The target was phospholipase C from actinomycetes, possibly just one domain of the enzyme. The site was a pair of histidine-bearing loops and their neighboring strands, with charged side chains around the edge.

The target sequence was: MHGEAVALRLGNASASSAHFAVHSGAGAPPSSVDVLGEAVVSVPVRDSYRLAVQGPDRFRFELSGSRTGEAAGVDVQARHTEHGLALELRNDGPQDITLRLRSVGHPGHEEQVRVAAGGAQPLAWPTHRGWYDVEITTPQDTTYRCRVTGRSDDARATG

The starting binder was an antibody Fv: VH: EVKLEESGGGLVQPGGSMKLSCVASGFTLDSYVINWVRQSPEKGLEWVAEILIPEDEAVTYYAESVKGRFTISSDKSKRSVYLQMNNLRAEDTGIYFCSLILNTEQYWGQGTLVTVSS VL: QAVVTQESALTTSPGETVTLTCRSSTGAITKKTALNWVQEKPDHLFTGLIGGTTIRQPGVPARFSGSLIGDKAALTITGAQTDDEAIYFCALITDDGIVFGGGTKLTVL

This is the structural model for those sequences.
């Protein structure tokens, strides 16, 4: 809570604003933010955290971990492109981290990516019929889990 | 252990109809993809239809050769997928498999023979 | 429309290393391509071997590996066994369905 937060980077490339709902635990009411372009939202957390973000195009971002874990400095950004999903894996931590990425439930891909301390790695992720569901973990921090789910722009799945 | 079991094949006349079933079990994911694939001596392995299970509602896709004649559907509570085949033609003859794809893993049933002959 | 091309037949001997290849008409196969290798044994017994071009499916013997050779996907059997005699299909998973190759008949003599 005090001085400790998870920063969420929310983007919207369309000409109109997009609504995001942020859930920060069982029983807590969600908070909302409307985004045109890009916004960074800080979510105060305790030592252990679990949060979810719901956005347009069935976008869902789930994050859990520990502020004292080796993956505490990891930042995952997801952006839709004409050809699928673009991820940026950033490591603001003091040590190199190896991230394991795998598709969930869809035909897809699995990959390990090393992100140097203070570094970032862009990564194009394949979709299936515009769908993606990517789980990100690391053996260096078993408390860490990130999952990014949605449908890319070529599907036009917004209702 | 992932298991798939097809049923419902048999002999049918051209223009007739047939419904195939596939029961899928042995995995814990709540979303997955099932395909129908058929095999014939003339065409080898041929993709027929796909269902994405689920999302709030299943999404379906068809090979051009079967569009309008075949309908894929599901009953998620029974972990079952169906292929309704109408207006059958001789070229639809083959062994029909359901295939489950989970990420980079692909699982196959034993197949069920469909023969379209007068 | 993608066309997937495989060798029609290959012959090897027990203990030898053999490599099967798979080419897509739509472009180079990469490690991110959703491409599967599938084994068919009698009678119509299909077993998934490799997915995501390079990822061995759980329970598949370690002698099977998936890789890239230039623009092609490759399935390598290191130390072939007589029960590896089978037909091997390459399956390219696309947004327009699954495109199968014609299959490679592997004979182990």

Each chain was numbered sequentially, without an antibody numbering scheme. Every structure and verdict on binding came from computation, and none was checked by experiment. Each variant was built on and compared with the reference, meaning the best design up to that point.

The first variant, heavy-chain I101W, replaced a CDR-H3 isoleucine resting on the target's P107. It was predicted to be neutral. Tryptophan kept that contact, and nearby heavy-chain residues reached the target's G105 and R58, but light-chain D95 lost its packing against the target's R129. The gains and the loss may have cancelled.

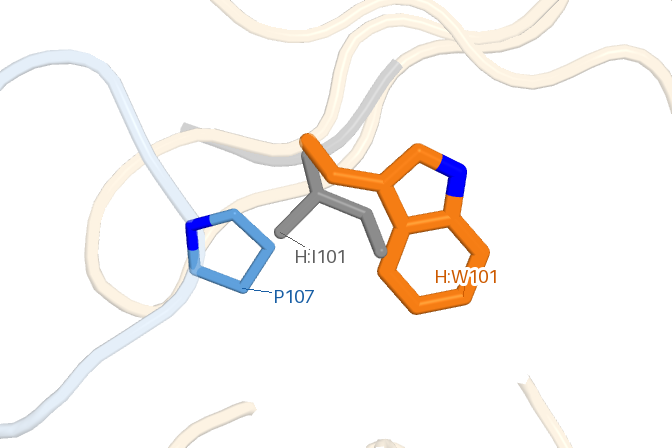
Heavy-chain I101W beside target P107, with the old side chain gray, the new one orange and target residues blue. Here and below, any dashes link polar atoms that lie close in one sampled model; the text goes by what most predictions agree on, which may be fewer bonds.

Light-chain K32W changed a lysine that lay against the target's H109 and hydrogen-bonded to the backbone of its A124. The prediction showed little difference. Tryptophan spread across H109, E111 and P126 and bonded to H109 through its backbone, perhaps just making up for the lost A124 bond.

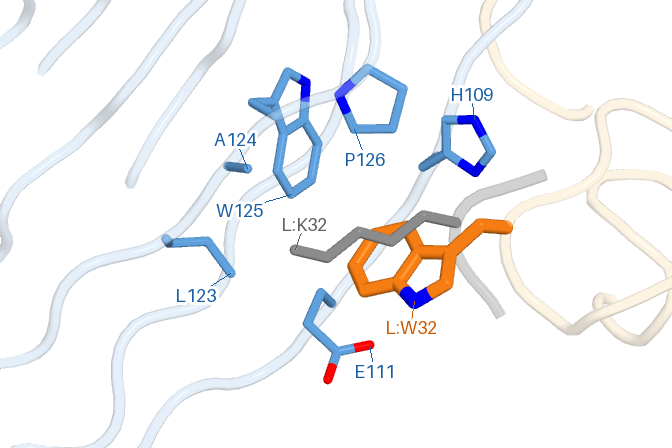
Light-chain K32W with target H109, E111, A124 and P126.

Heavy-chain N103D altered a CDR-H3 asparagine whose side chain hydrogen-bonded to the backbone of the target's S103, while its own backbone paired with H106 and G108. This too was predicted to be neutral. Aspartate, nearly the same shape, preserved the pairing and bonded to the H109 backbone instead, though its charge sat near the target's E110. A small polar group apparently still fitted.

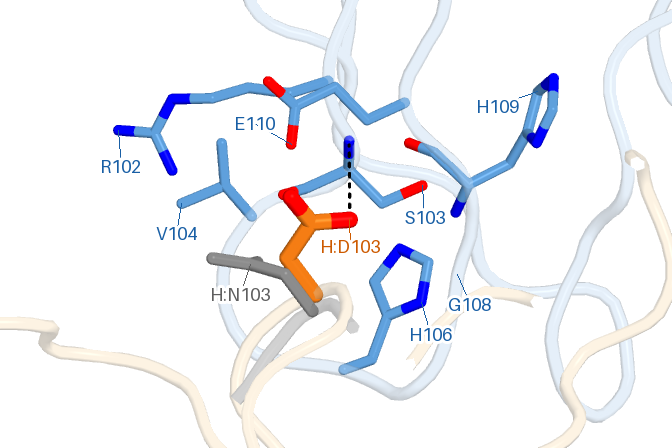
Heavy-chain N103D with target S103, H106, G108, H109 and E110.

Next door, heavy-chain T104Y replaced a threonine nestled against the target's H109. It came out behind in the prediction. Tyrosine lost that contact and only grazed E110, suggesting that the ring was too large to settle there.

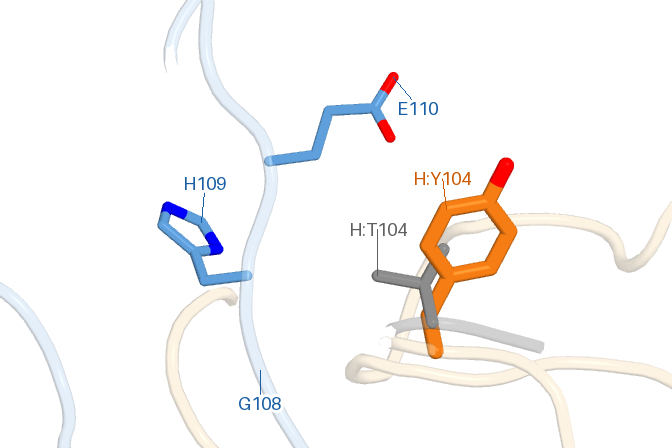
Heavy-chain T104Y with target G108, H109 and E110.

Heavy-chain N103L was then combined with light-chain K31N+I55Y+D95E. Besides the asparagine's bonds, this involved the lysine's backbone bond to the target's H109, the isoleucine's faint contact with E110, and the aspartate's hydrogen bonds to R129. The set was predicted to be strongly deleterious, and the antibody could not be placed reliably. Disturbing several polar contacts at once was a plausible cause, but no single mutation could be blamed.

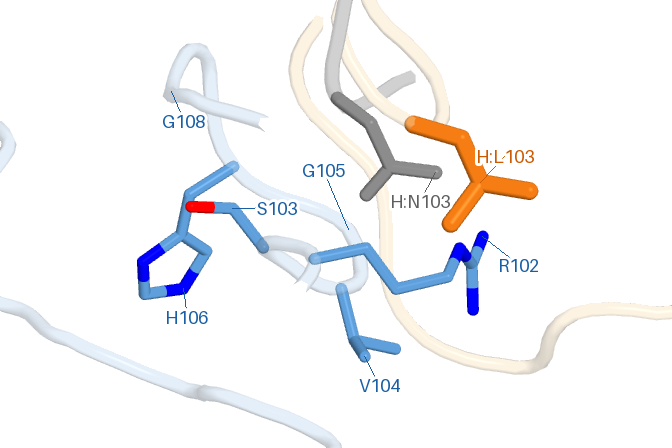
Heavy-chain N103L laid onto the earlier design's pose, near target S103, H106 and G108.

Heavy-chain L29S shortened a CDR-H1 leucine that leaned on the target's V104. The variant came out ahead in the prediction and became the reference. Serine merely brushed V104 and G105, so the contacts did not explain the gain.

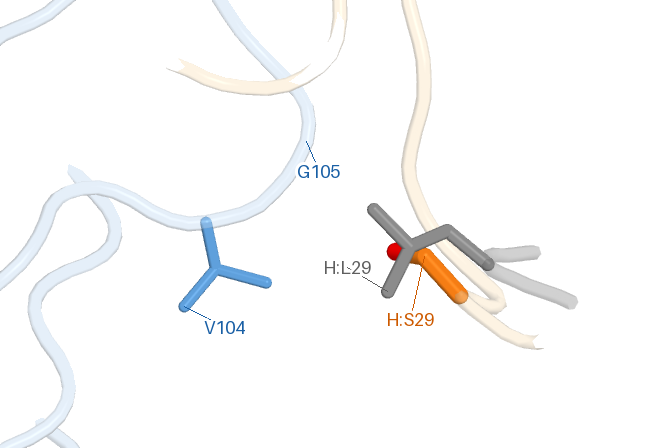
Heavy-chain L29S with target V104 and G105.

In the same loop, heavy-chain S31K replaced a serine only loosely touching the target's V104, G105, D133 and R147. It was predicted to be beneficial and was carried forward. Lysine formed a salt bridge with D133. Its reach and positive charge probably outweighed any repulsion from nearby R147.

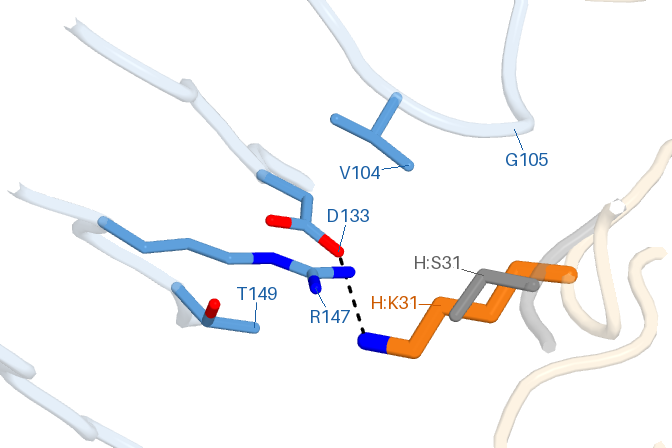
Heavy-chain S31K with target V104, G105, D133 and R147.

Heavy-chain N103F returned to the CDR-H3 asparagine, whose side chain now bonded to the target's E110 and the backbones of S103 and H109. This variant fell far behind in the prediction. Phenylalanine lay against R102 and S103, but the side-chain hydrogen bonds vanished, as did the backbone pairing with H106. Given the tolerance for aspartate, the position seemed to need a compact hydrogen-bonding group.

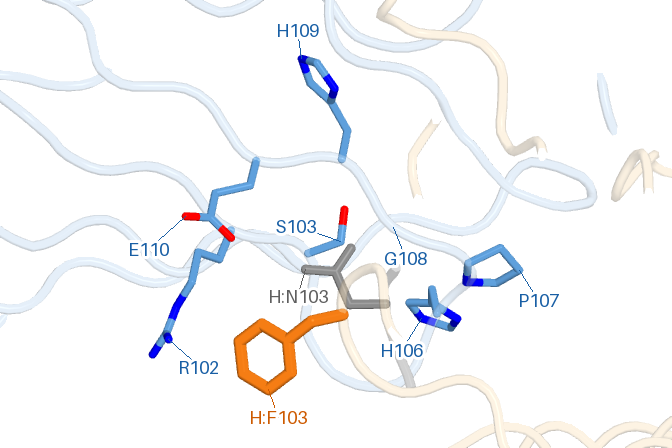
Heavy-chain N103F with target R102, S103, H106, H109 and E110.

Heavy-chain Y32S+E57D+I101N+T104N changed a tyrosine skimming the target's G105, a glutamate salt-bridged to R58, the isoleucine on P107, and a threonine now at the fringe of G108 through E110. Together they were predicted to be deleterious. The R58 bridge and P107 contact survived, and the new asparagine at 104 bonded to the G108 backbone. However, heavy-chain N103 lost its hold on S103 and H106 while gaining a bond to G105. A shift in CDR-H3 may have been the cost.

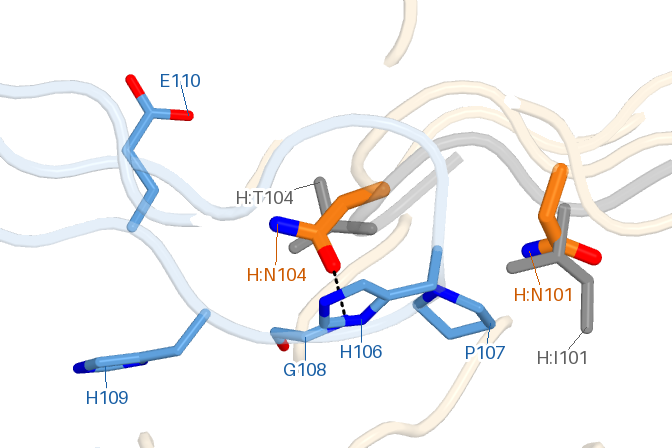
Heavy-chain T104N+I101N with target H106, P107, G108 and H109.

Heavy-chain T104V came with light-chain I55V+I93V+D95E. The threonine lightly touched the target's G108 through E110, the isoleucines met E110 and P107 respectively, and the aspartate held R129. The combination came out level in the prediction. The light-chain valines kept their partners, and the heavy-chain valine pressed against H109 and E110, while glutamate retained only its backbone bond to R129. These conservative changes probably preserved the overall fit.

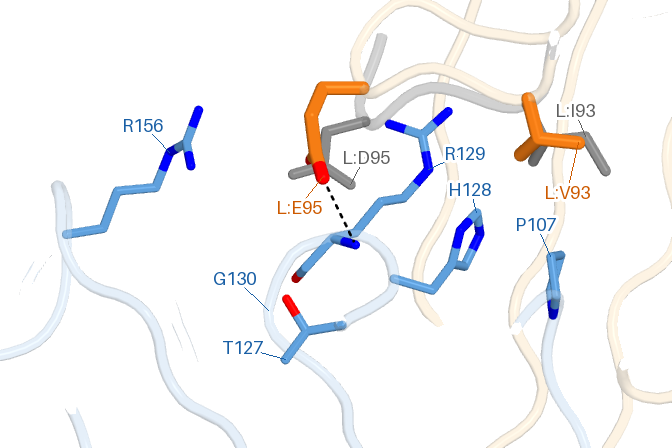
Light-chain D95E+I93V with target P107, H128 and R129.

Heavy-chain L52P+L102Y was paired with light-chain D95L+D96G. The leucines had covered the target's W131 and grazed G105, respectively, while the first aspartate gripped R129 and the second hardly reached it. The predicted effect was severely deleterious. Tyrosine gained contact with V104 and G105, but proline had no lasting partner, and light-chain L95, though still against R129, lacked the side-chain hydrogen bond. Either loss could have contributed, as could altered loop shapes from proline and glycine.

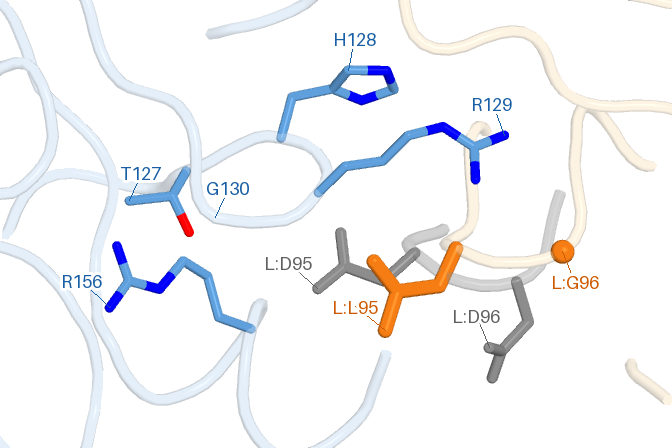
Light-chain D95L+D96G with target H128, R129 and G130.

Light-chain A34L enlarged an alanine that had no stable contact with the target. It was predicted to be neutral and was not kept. Leucine reached the target's P107, G108 and P126, yet that extra contact alone brought no clear advantage.

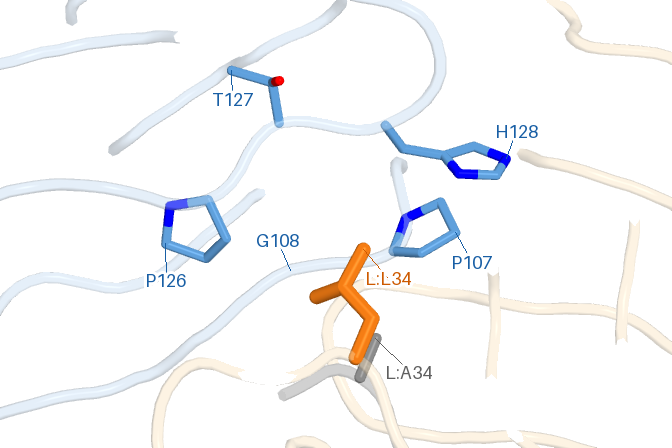
Light-chain A34L with target P107, G108 and P126.

Heavy-chain K31Q+Y32S+L102M+T104P replaced the lysine bridging to the target's D133, two residues brushing G105, and the threonine near H109. It came out far behind in the prediction, with no trustworthy binding arrangement. Glutamine could not supply the salt bridge and proline may have distorted CDR-H3, but their effects were not separated.

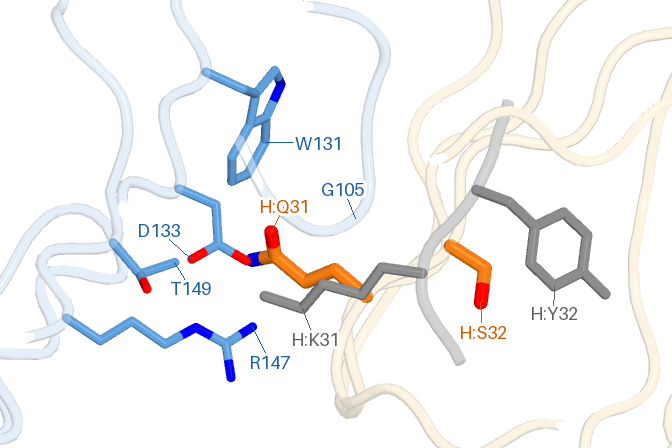
Heavy-chain K31Q+Y32S with target G105, D133 and R147.

Heavy-chain V33S+P54D was combined with light-chain K32I+A34L. The valine lay against the target's H106 and P107, and the lysine met H109, P126 and the A124 backbone, while the proline and alanine had no persistent contacts. This set was predicted to be beneficial and became the reference. Serine stayed on P107, aspartate settled against H106 and W131, isoleucine covered A124 and P126, and leucine spanned P107, G108, P126 and H128. Heavy-chain L52 also reached both H106 and H128, although heavy-chain N103 lost its H106 pairing. A closer fit across both target loops was the likely explanation. Since A34L alone had been neutral, the gain apparently required at least one of its companions.

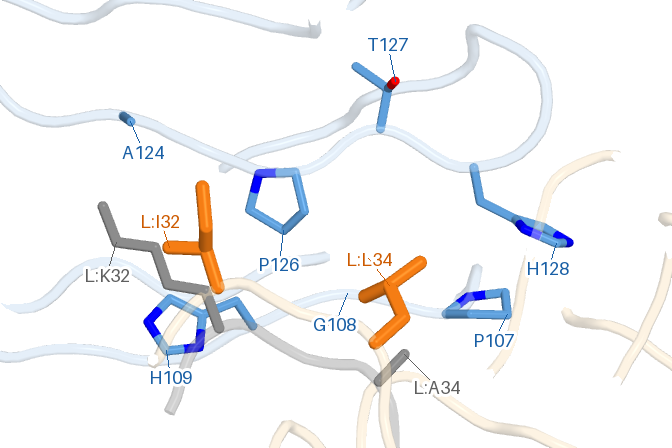
Light-chain K32I+A34L with target P107, G108, A124, P126 and H128.

Heavy-chain E50F replaced a glutamate that hydrogen-bonded to the target's H128 and formed a salt bridge with R129. The prediction put it behind the reference. Phenylalanine scarcely touched H128, and heavy-chain L52 slipped off R129 and W131. The acid probably both matched the arginine's charge and helped seat CDR-H2.

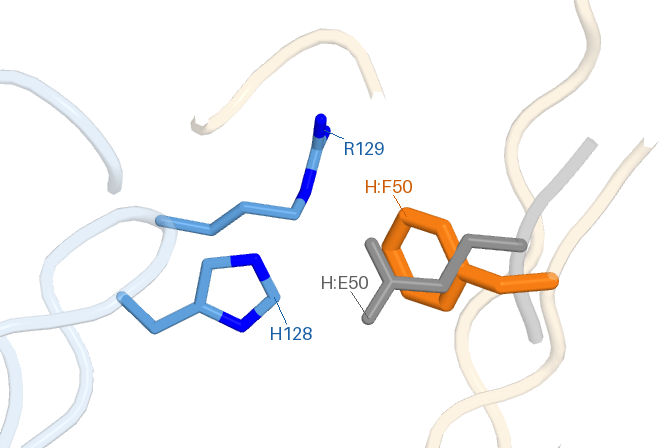
Heavy-chain E50F with target H128 and R129.

Heavy-chain I53V trimmed a residue that bonded to the target's H106 through its backbone. It was predicted to be neutral. Valine kept the bond, which presumably depended little on side-chain length.

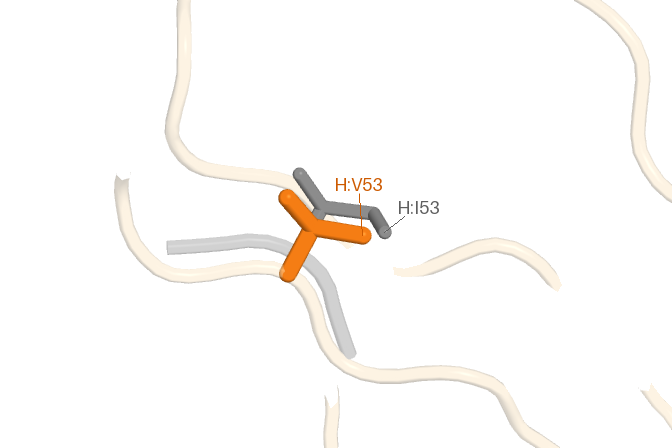
Heavy-chain I53V, with no target residue close enough to be drawn.

Heavy-chain V59K changed a valine at the margin of the target's R151. It came out about even in the prediction. Lysine placed a positive charge near the arginine, perhaps with enough room to avoid much penalty.

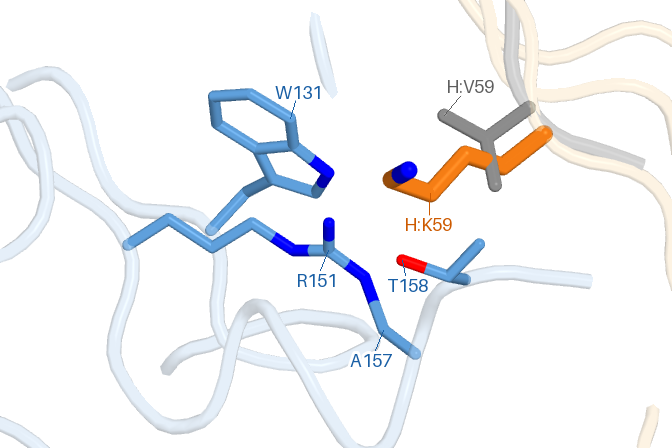
Heavy-chain V59K with target W131 and R151.

The best design overall therefore carried heavy-chain L29S+S31K+V33S+P54D and light-chain K32I+A34L. It came out far ahead of the start in the prediction, with a confidently modelled interface.

Its sequence was: VH: EVKLEESGGGLVQPGGSMKLSCVASGFTSDKYSINWVRQSPEKGLEWVAEILIDEDEAVTYYAESVKGRFTISSDKSKRSVYLQMNNLRAEDTGIYFCSLILNTEQYWGQGTLVTVSS VL: QAVVTQESALTTSPGETVTLTCRSSTGAITKITLLNWVQEKPDHLFTGLIGGTTIRQPGVPARFSGSLIGDKAALTITGAQTDDEAIYFCALITDDGIVFGGGTKLTVL

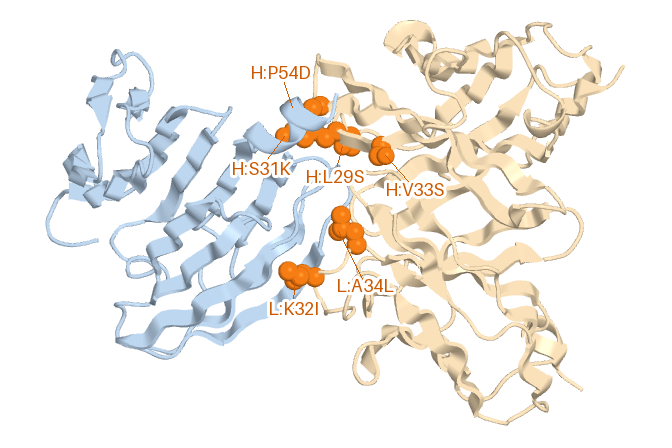
The final complex, with the target pale blue, the binder pale orange and side chains differing from the start as orange spheres.

For this target, the predictions favored a binder that held both loops and matched the surrounding charges. Heavy-chain 103 called for a small polar residue, asparagine or aspartate, to hydrogen-bond along the target's S103 to H109 stretch. Heavy-chain 31 did better with a lysine facing the target's D133, and heavy-chain 50 with a glutamate facing H128 and R129. Serine was preferred to leucine at heavy-chain 29, for unclear reasons.

With support only from combined mutations, the predictions also favored keeping heavy-chain L52 on the target's W131 and an acid at light-chain 95 beside R129. The same caution applied to aliphatic residues at light-chain 32 and 34 around the target's P126, together with heavy-chain S33 and D54. The changes to avoid were aromatic rings at heavy-chain 50, 103 and 104, and probably prolines at heavy-chain 52 and 104. Added contact alone was a poor guide, and the predictions consistently disfavored trading the central hydrogen bonds and salt bridges for hydrophobic bulk.